The target was a type II toxin-antitoxin system RelE/ParE family toxin from Atopobiaceae. Its binding site was mostly helical, bordered by a strand and a loop, and mixed charged side chains with hydrophobic patches.

Target sequence: MACEVVVTDEAKEDLDAAVLYLTESLGVPAAAGDLLDAFDGFVAKVEAFPLMYPTARESRLARLGYRKAALEGYLALYRVKGEKVYVAHVFHQSQDYARLV

The binder was a nanobody (VHH) with this starting sequence: QVQLVESGGGLVQAGGSLRLSCAASGRISKGDILGWYRQAPGKQRELVAAIDSDGMAGYGDFVKGRFTISRGNAKNTVYLQMNSLSVEDTAVYYCAAIVPKRYAEYTSTVSPTIYWGQGTQVTVSS

Structures and outcomes alike were computed rather than measured, with the effect of each swap inferred from a modelled complex. Numbering is sequential along each chain and follows no antibody scheme.

The first round swapped G to F at position 58, in CDR2, and predicted affinity was lost as a result. The glycine had only grazed the target's F49 and M52, and with phenylalanine the binder could not be placed reliably. There may have been too little room for a ring, and the starting design remained the current lead.

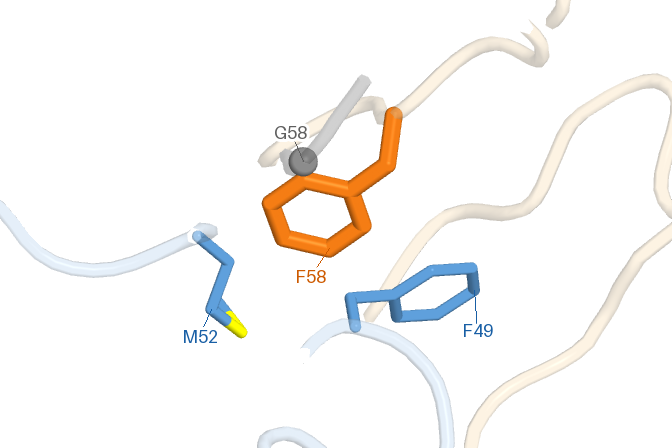
G to F at position 58 near target F49 and M52, with the old residue in gray, the new one in orange and the target's residues in blue. Each close-up shows one of several predicted models, with close polar atoms joined by dashes; a bond that most other predictions lack is treated as absent in the text.

With I to Y at position 98, in CDR3, affinity was predicted to sink below that of the current lead. The isoleucine had made no consistent contact with the target, and the variant had no dependable pose, so the contacts did not explain the loss.

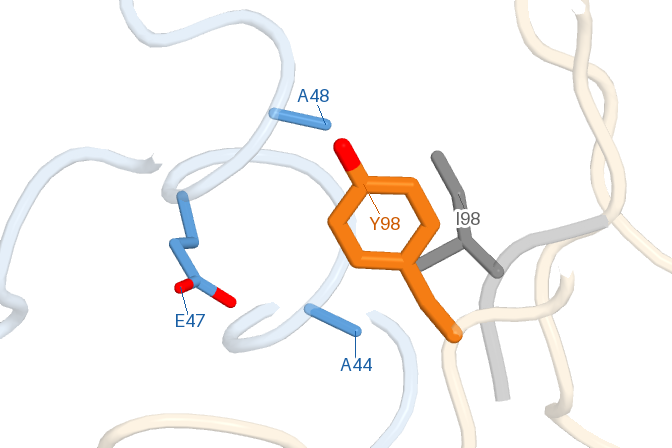
I to Y at position 98, with target A44, E47 and A48.

Swapping R to S at position 102, in CDR3, weakened modelled affinity. The arginine had formed a salt bridge with the target's D37, while the serine variant's placement was uncertain. A short, neutral side chain presumably could not replace a long, positive one on this acidic stretch of helix.

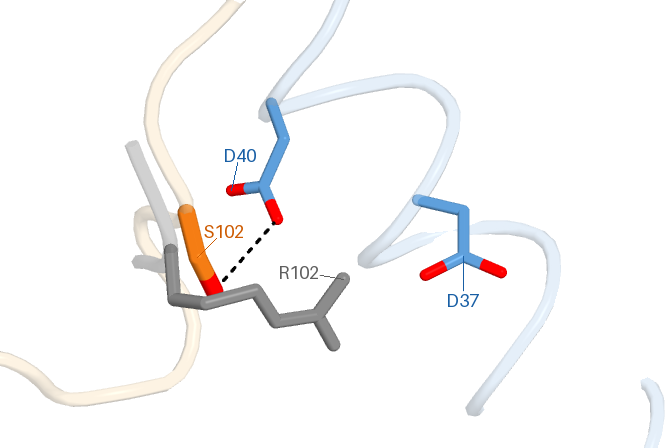
R to S at position 102, with target D37 and D40.

In the variant with I to L at position 33, in CDR1, predicted recognition of the target improved over the current lead. Isoleucine had rested against the target's A44 and K45, and leucine rested against K45 alone, so added contact was not the explanation. Branching farther from the backbone may simply have fitted better. The swap was carried forward.

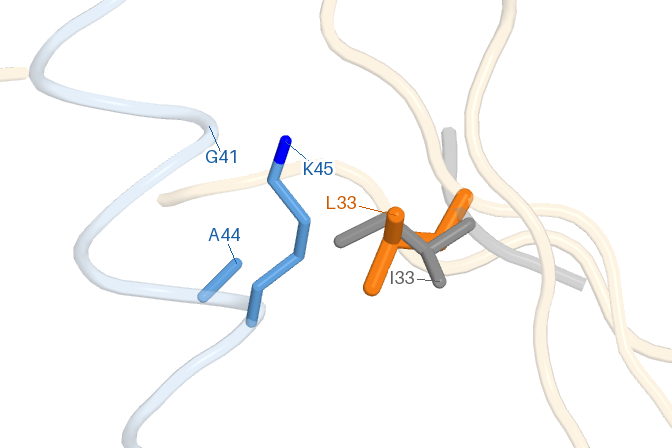
I to L at position 33, with target G41, A44 and K45.

M to V at position 56, in CDR2, was expected to weaken binding. Methionine had lain against both M52 and Y53 in the target's loop, whereas valine reached only M52. The longer, more flexible side chain seemed better able to span this hydrophobic patch.

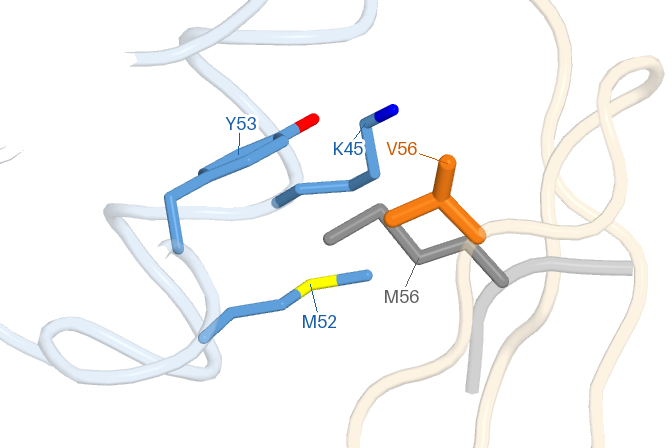
M to V at position 56, with target K45, M52 and Y53.

With P to L at position 100, in CDR3, the modelled interaction lost strength against the current lead. Proline had sat on the target's D40, G41 and A44, but leucine met A44 and K45, and the binder shifted. Binder L33 and D52 picked up target M52, while binder Y103 lost its packing against target K12, L15 and L36. The larger side chain apparently pushed CDR3 out of its seat.

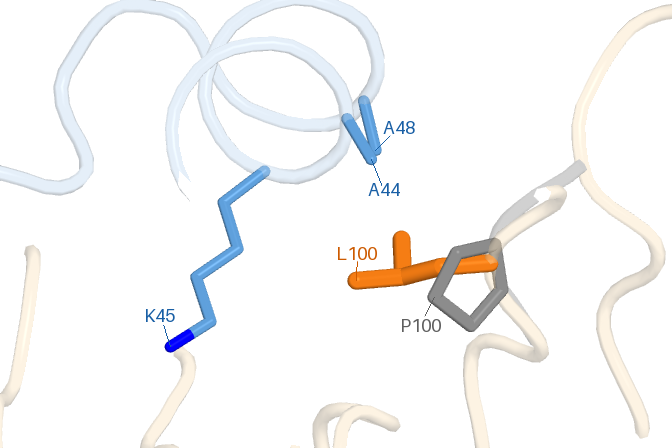
P to L at position 100, with the old binder laid onto the new pose beside target A44, K45 and A48.

As a result of D to N at position 52, in CDR2, a great deal of predicted affinity was lost. Aspartate had packed against the target's K45 and formed a salt bridge with it, and the variant yielded no trustworthy pose. Because asparagine is nearly the same size but neutral, the loss pointed to the missing charge.

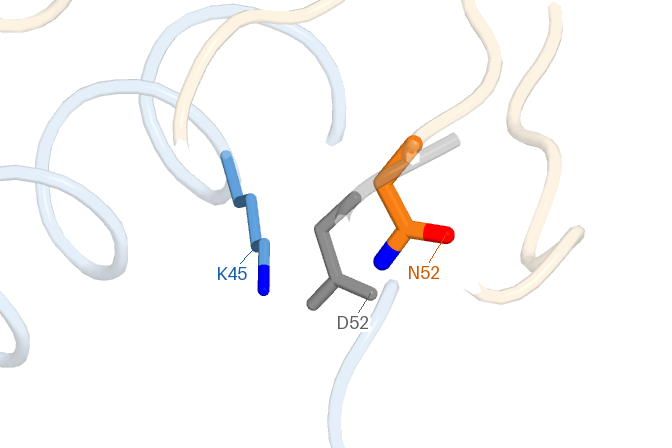
D to N at position 52, with target K45.

For Y to D at position 103, in CDR3, computed affinity sank far below that of the current lead. The tyrosine had nestled among the target's K12, L15, D16, L36 and F39. It had hydrogen bonded to D16 and the backbone of K12, and through its own backbone to target D40. With aspartate, no clear binding mode emerged, plausibly because the ring was gone and a negative charge now faced acidic neighbours.

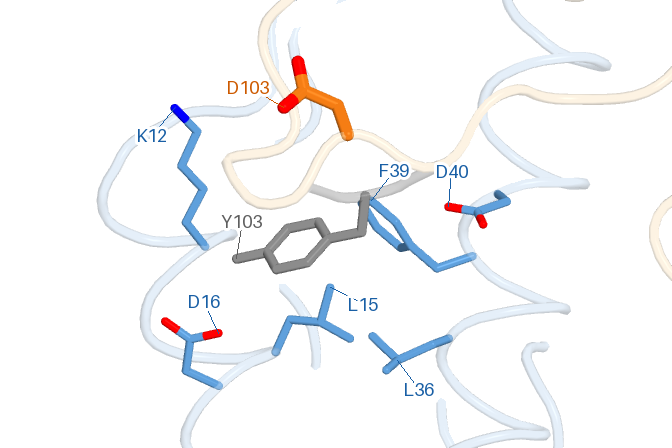
Y to D at position 103, with target K12, L15, D16, L36, F39 and D40.

Swapping P to E at position 100 greatly weakened predicted affinity. Proline's fit against target D40, G41 and A44 gave way to an unresolved pose. Like leucine, glutamate may have been too long for this spot, and repulsion from the target's D37 and D40 could have added to the cost.

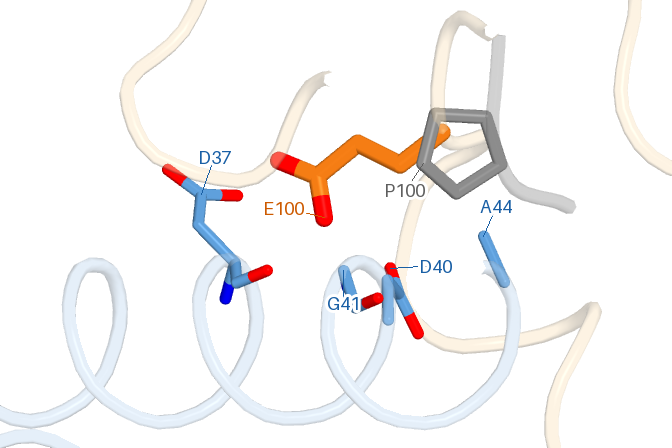
P to E at position 100, with target D37, D40, G41 and A44.

In the variant with T to Y at position 107, in CDR3, modelled recognition was about equal to that of the current lead. Threonine had made no lasting contact, whereas tyrosine leaned on the target's K12 and hydrogen bonded to it. Elsewhere, binder D52 stopped packing against target K45, which perhaps offset the gain. The threonine was retained.

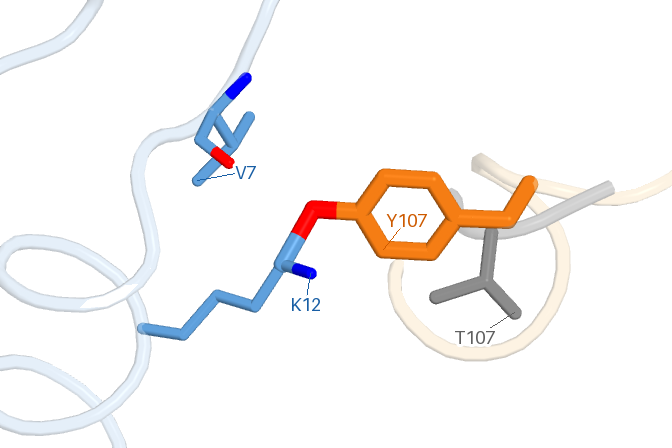
T to Y at position 107, with target V7 and K12.

Y to H at position 103 was expected to weaken binding severely. The variant could not be positioned with confidence. Histidine is aromatic, but it is smaller and more polar than tyrosine, and it probably could not both cover target L15, L36 and F39 and reach the hydrogen bond partners at K12 and D16.

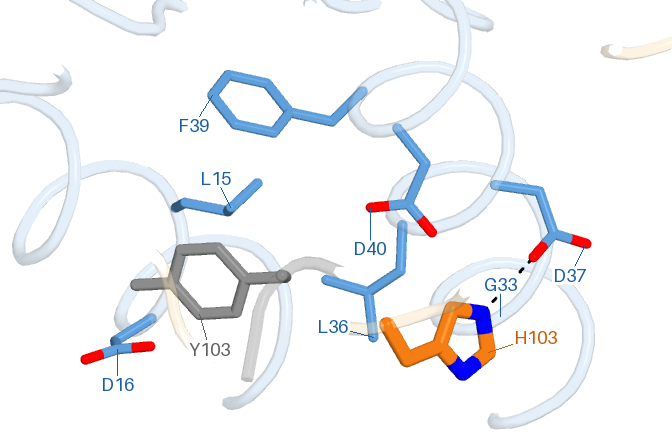
Y to H at position 103, with target residues including L15, D16, L36, F39 and D40.

With G to S at position 31, in CDR1, the predicted interaction gained strength over the current lead. Glycine had brushed the target's G41, and serine brushed both D37 and G41. Such faint contacts explained little, although a small hydroxyl group would suit this polar surface. This variant became the current lead.

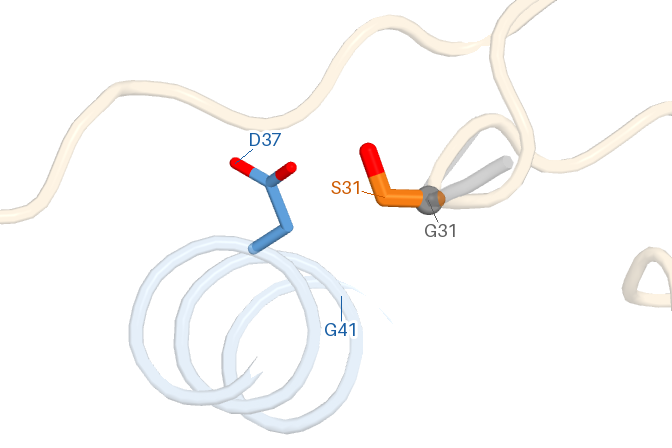
G to S at position 31, with target D37 and G41.

As a result of S to A at position 31, computed affinity was lost. Alanine kept the same light touch on target D37 and G41, and the binder's framework residue L47 gained packing against target A48, so the contacts did not account for the drop. Serine's advantage over both glycine and alanine suggested that its hydroxyl mattered.

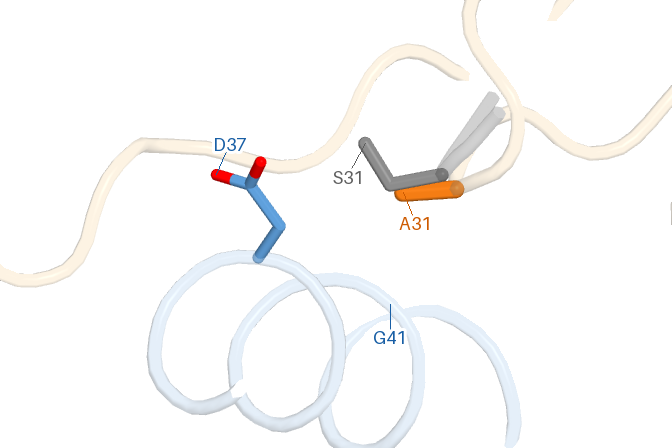
S to A at position 31, with target D37 and G41.

For G to W at position 58, affinity was predicted to fall far below that of the current lead. Where glycine had hardly met the target, tryptophan pressed against its K45, F49 and M52. Binder Y103 also gained packing with target D16, and binder V110 with target V43. However, binder M56 lost target M52 and Y53, and Y103 stopped packing against target K12. As with phenylalanine, bulk here seemed to crowd the interface, costing more than the new contacts returned.

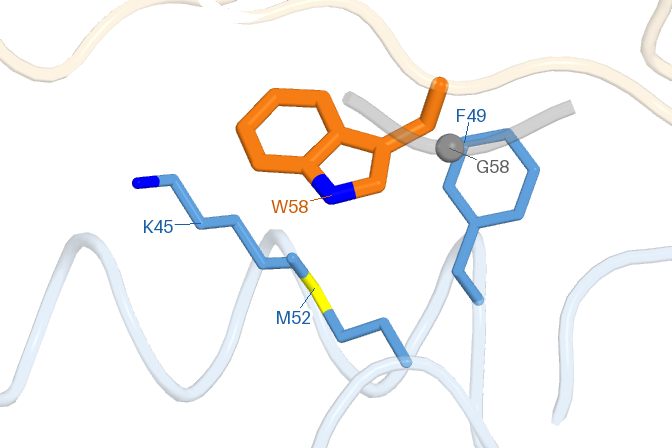
G to W at position 58, with target K45, F49 and M52.

Swapping K to P at position 101, in CDR3, improved predicted affinity. Both residues only skimmed the target's D40, and the contact changes lay elsewhere. Binder S31 gained a hydrogen bond to the backbone of target D37 and packing against D40, and binder L47 settled against target A48. Binder P100 lost target G41, and binder R102 lost its salt bridge to D37. Proline restricts the backbone and may have held the loop in a favorable shape. The swap was kept.

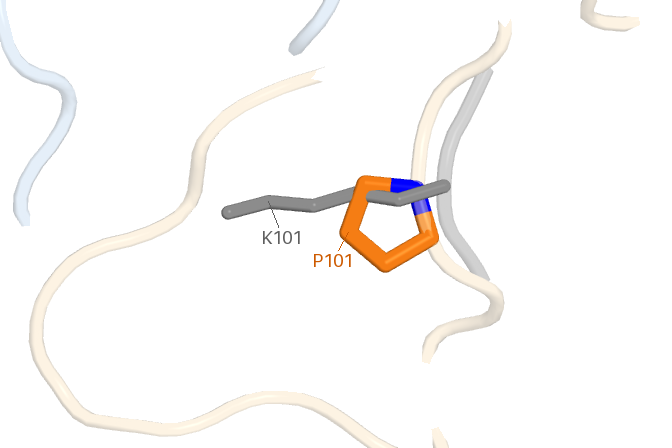
K to P at position 101, with no target residue near enough to be drawn.

In the variant with V to L at position 110, in CDR3, modelled recognition was poorer than in the current lead. Valine had packed against target V43 and shared a backbone hydrogen bond with target V5, while leucine held no stable contact. Binder S108 also lost its backbone pairing with target V7, and binder T109 and P112 lost their packing against target E4 and A44, respectively. The longer side chain appeared to lift this segment off the target's strand.

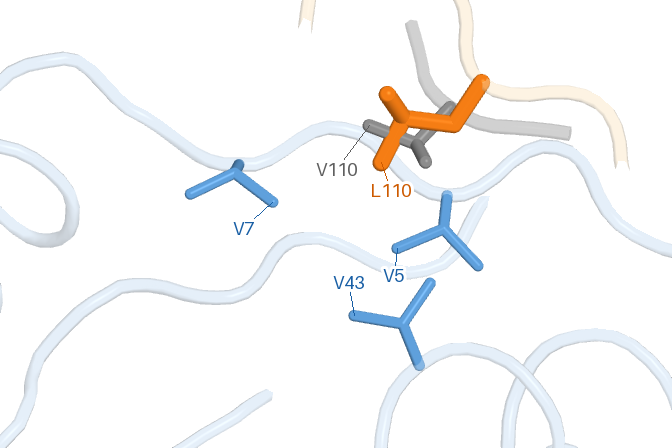
V to L at position 110, with target V5, V7 and V43.

P to S at position 112, in CDR3, was expected to strengthen binding. Proline had rested on the target's A44 and E47, whereas serine hydrogen bonded to E47 through both its backbone and its side chain. Proline has neither a backbone NH nor a hydroxyl to offer a carboxylate, which likely explained the gain. The swap was carried forward.

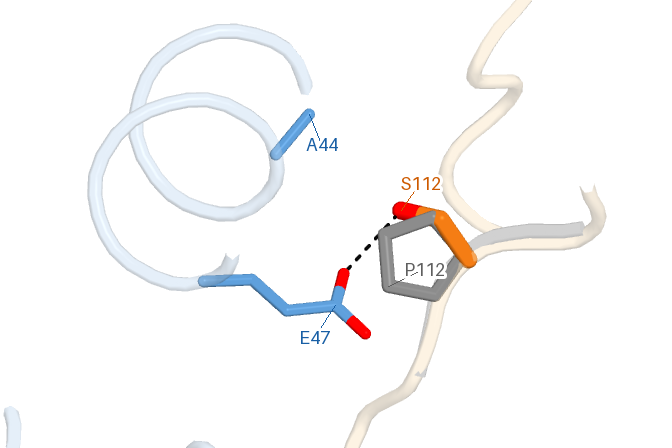
P to S at position 112, with target A44 and E47.

The best design overall combined G to S at position 31, I to L at position 33, K to P at position 101 and P to S at position 112. Its predicted binding was far better than that of the starting design, and its interface was modelled with confidence.

Final sequence: QVQLVESGGGLVQAGGSLRLSCAASGRISKSDLLGWYRQAPGKQRELVAAIDSDGMAGYGDFVKGRFTISRGNAKNTVYLQMNSLSVEDTAVYYCAAIVPPRYAEYTSTVSSTIYWGQGTQVTVSS

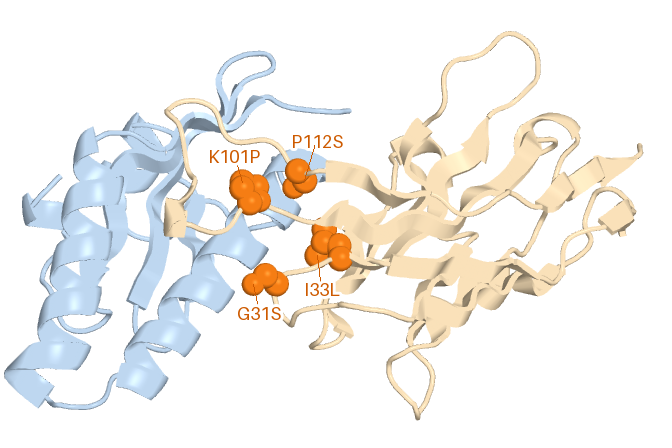
The whole final complex, with the target in pale blue, the binder in pale orange and the side chains that differ from the start as orange spheres.

Taken together, the predictions favored a binder anchored by tyrosine at position 103, against target L15, L36 and F39, and by a negative charge at position 52, opposite target K45. They favored compact proline at 100 against the helix, leucine at 33 beside target A44 and K45, and methionine at 56 across target M52 and Y53. Arginine was preferred at 102, where it paired with target D40 in the final model. Serine suited positions 31 and 112, which offered hydrogen bonds to the target's D37 backbone and to E47. Proline at 101 seemed to shape CDR3, and valine at 110 supported the backbone pairing of binder residues 108 and 110 with the target's strand.

The predictions disfavored large rings at binder position 58, longer side chains at 100 or 110, loss of the charge at 52 or 102, and smaller, more polar substitutes for the tyrosine at 103. Negative charge at 100 or 103, close to the target's acidic helices, was among the least favored choices.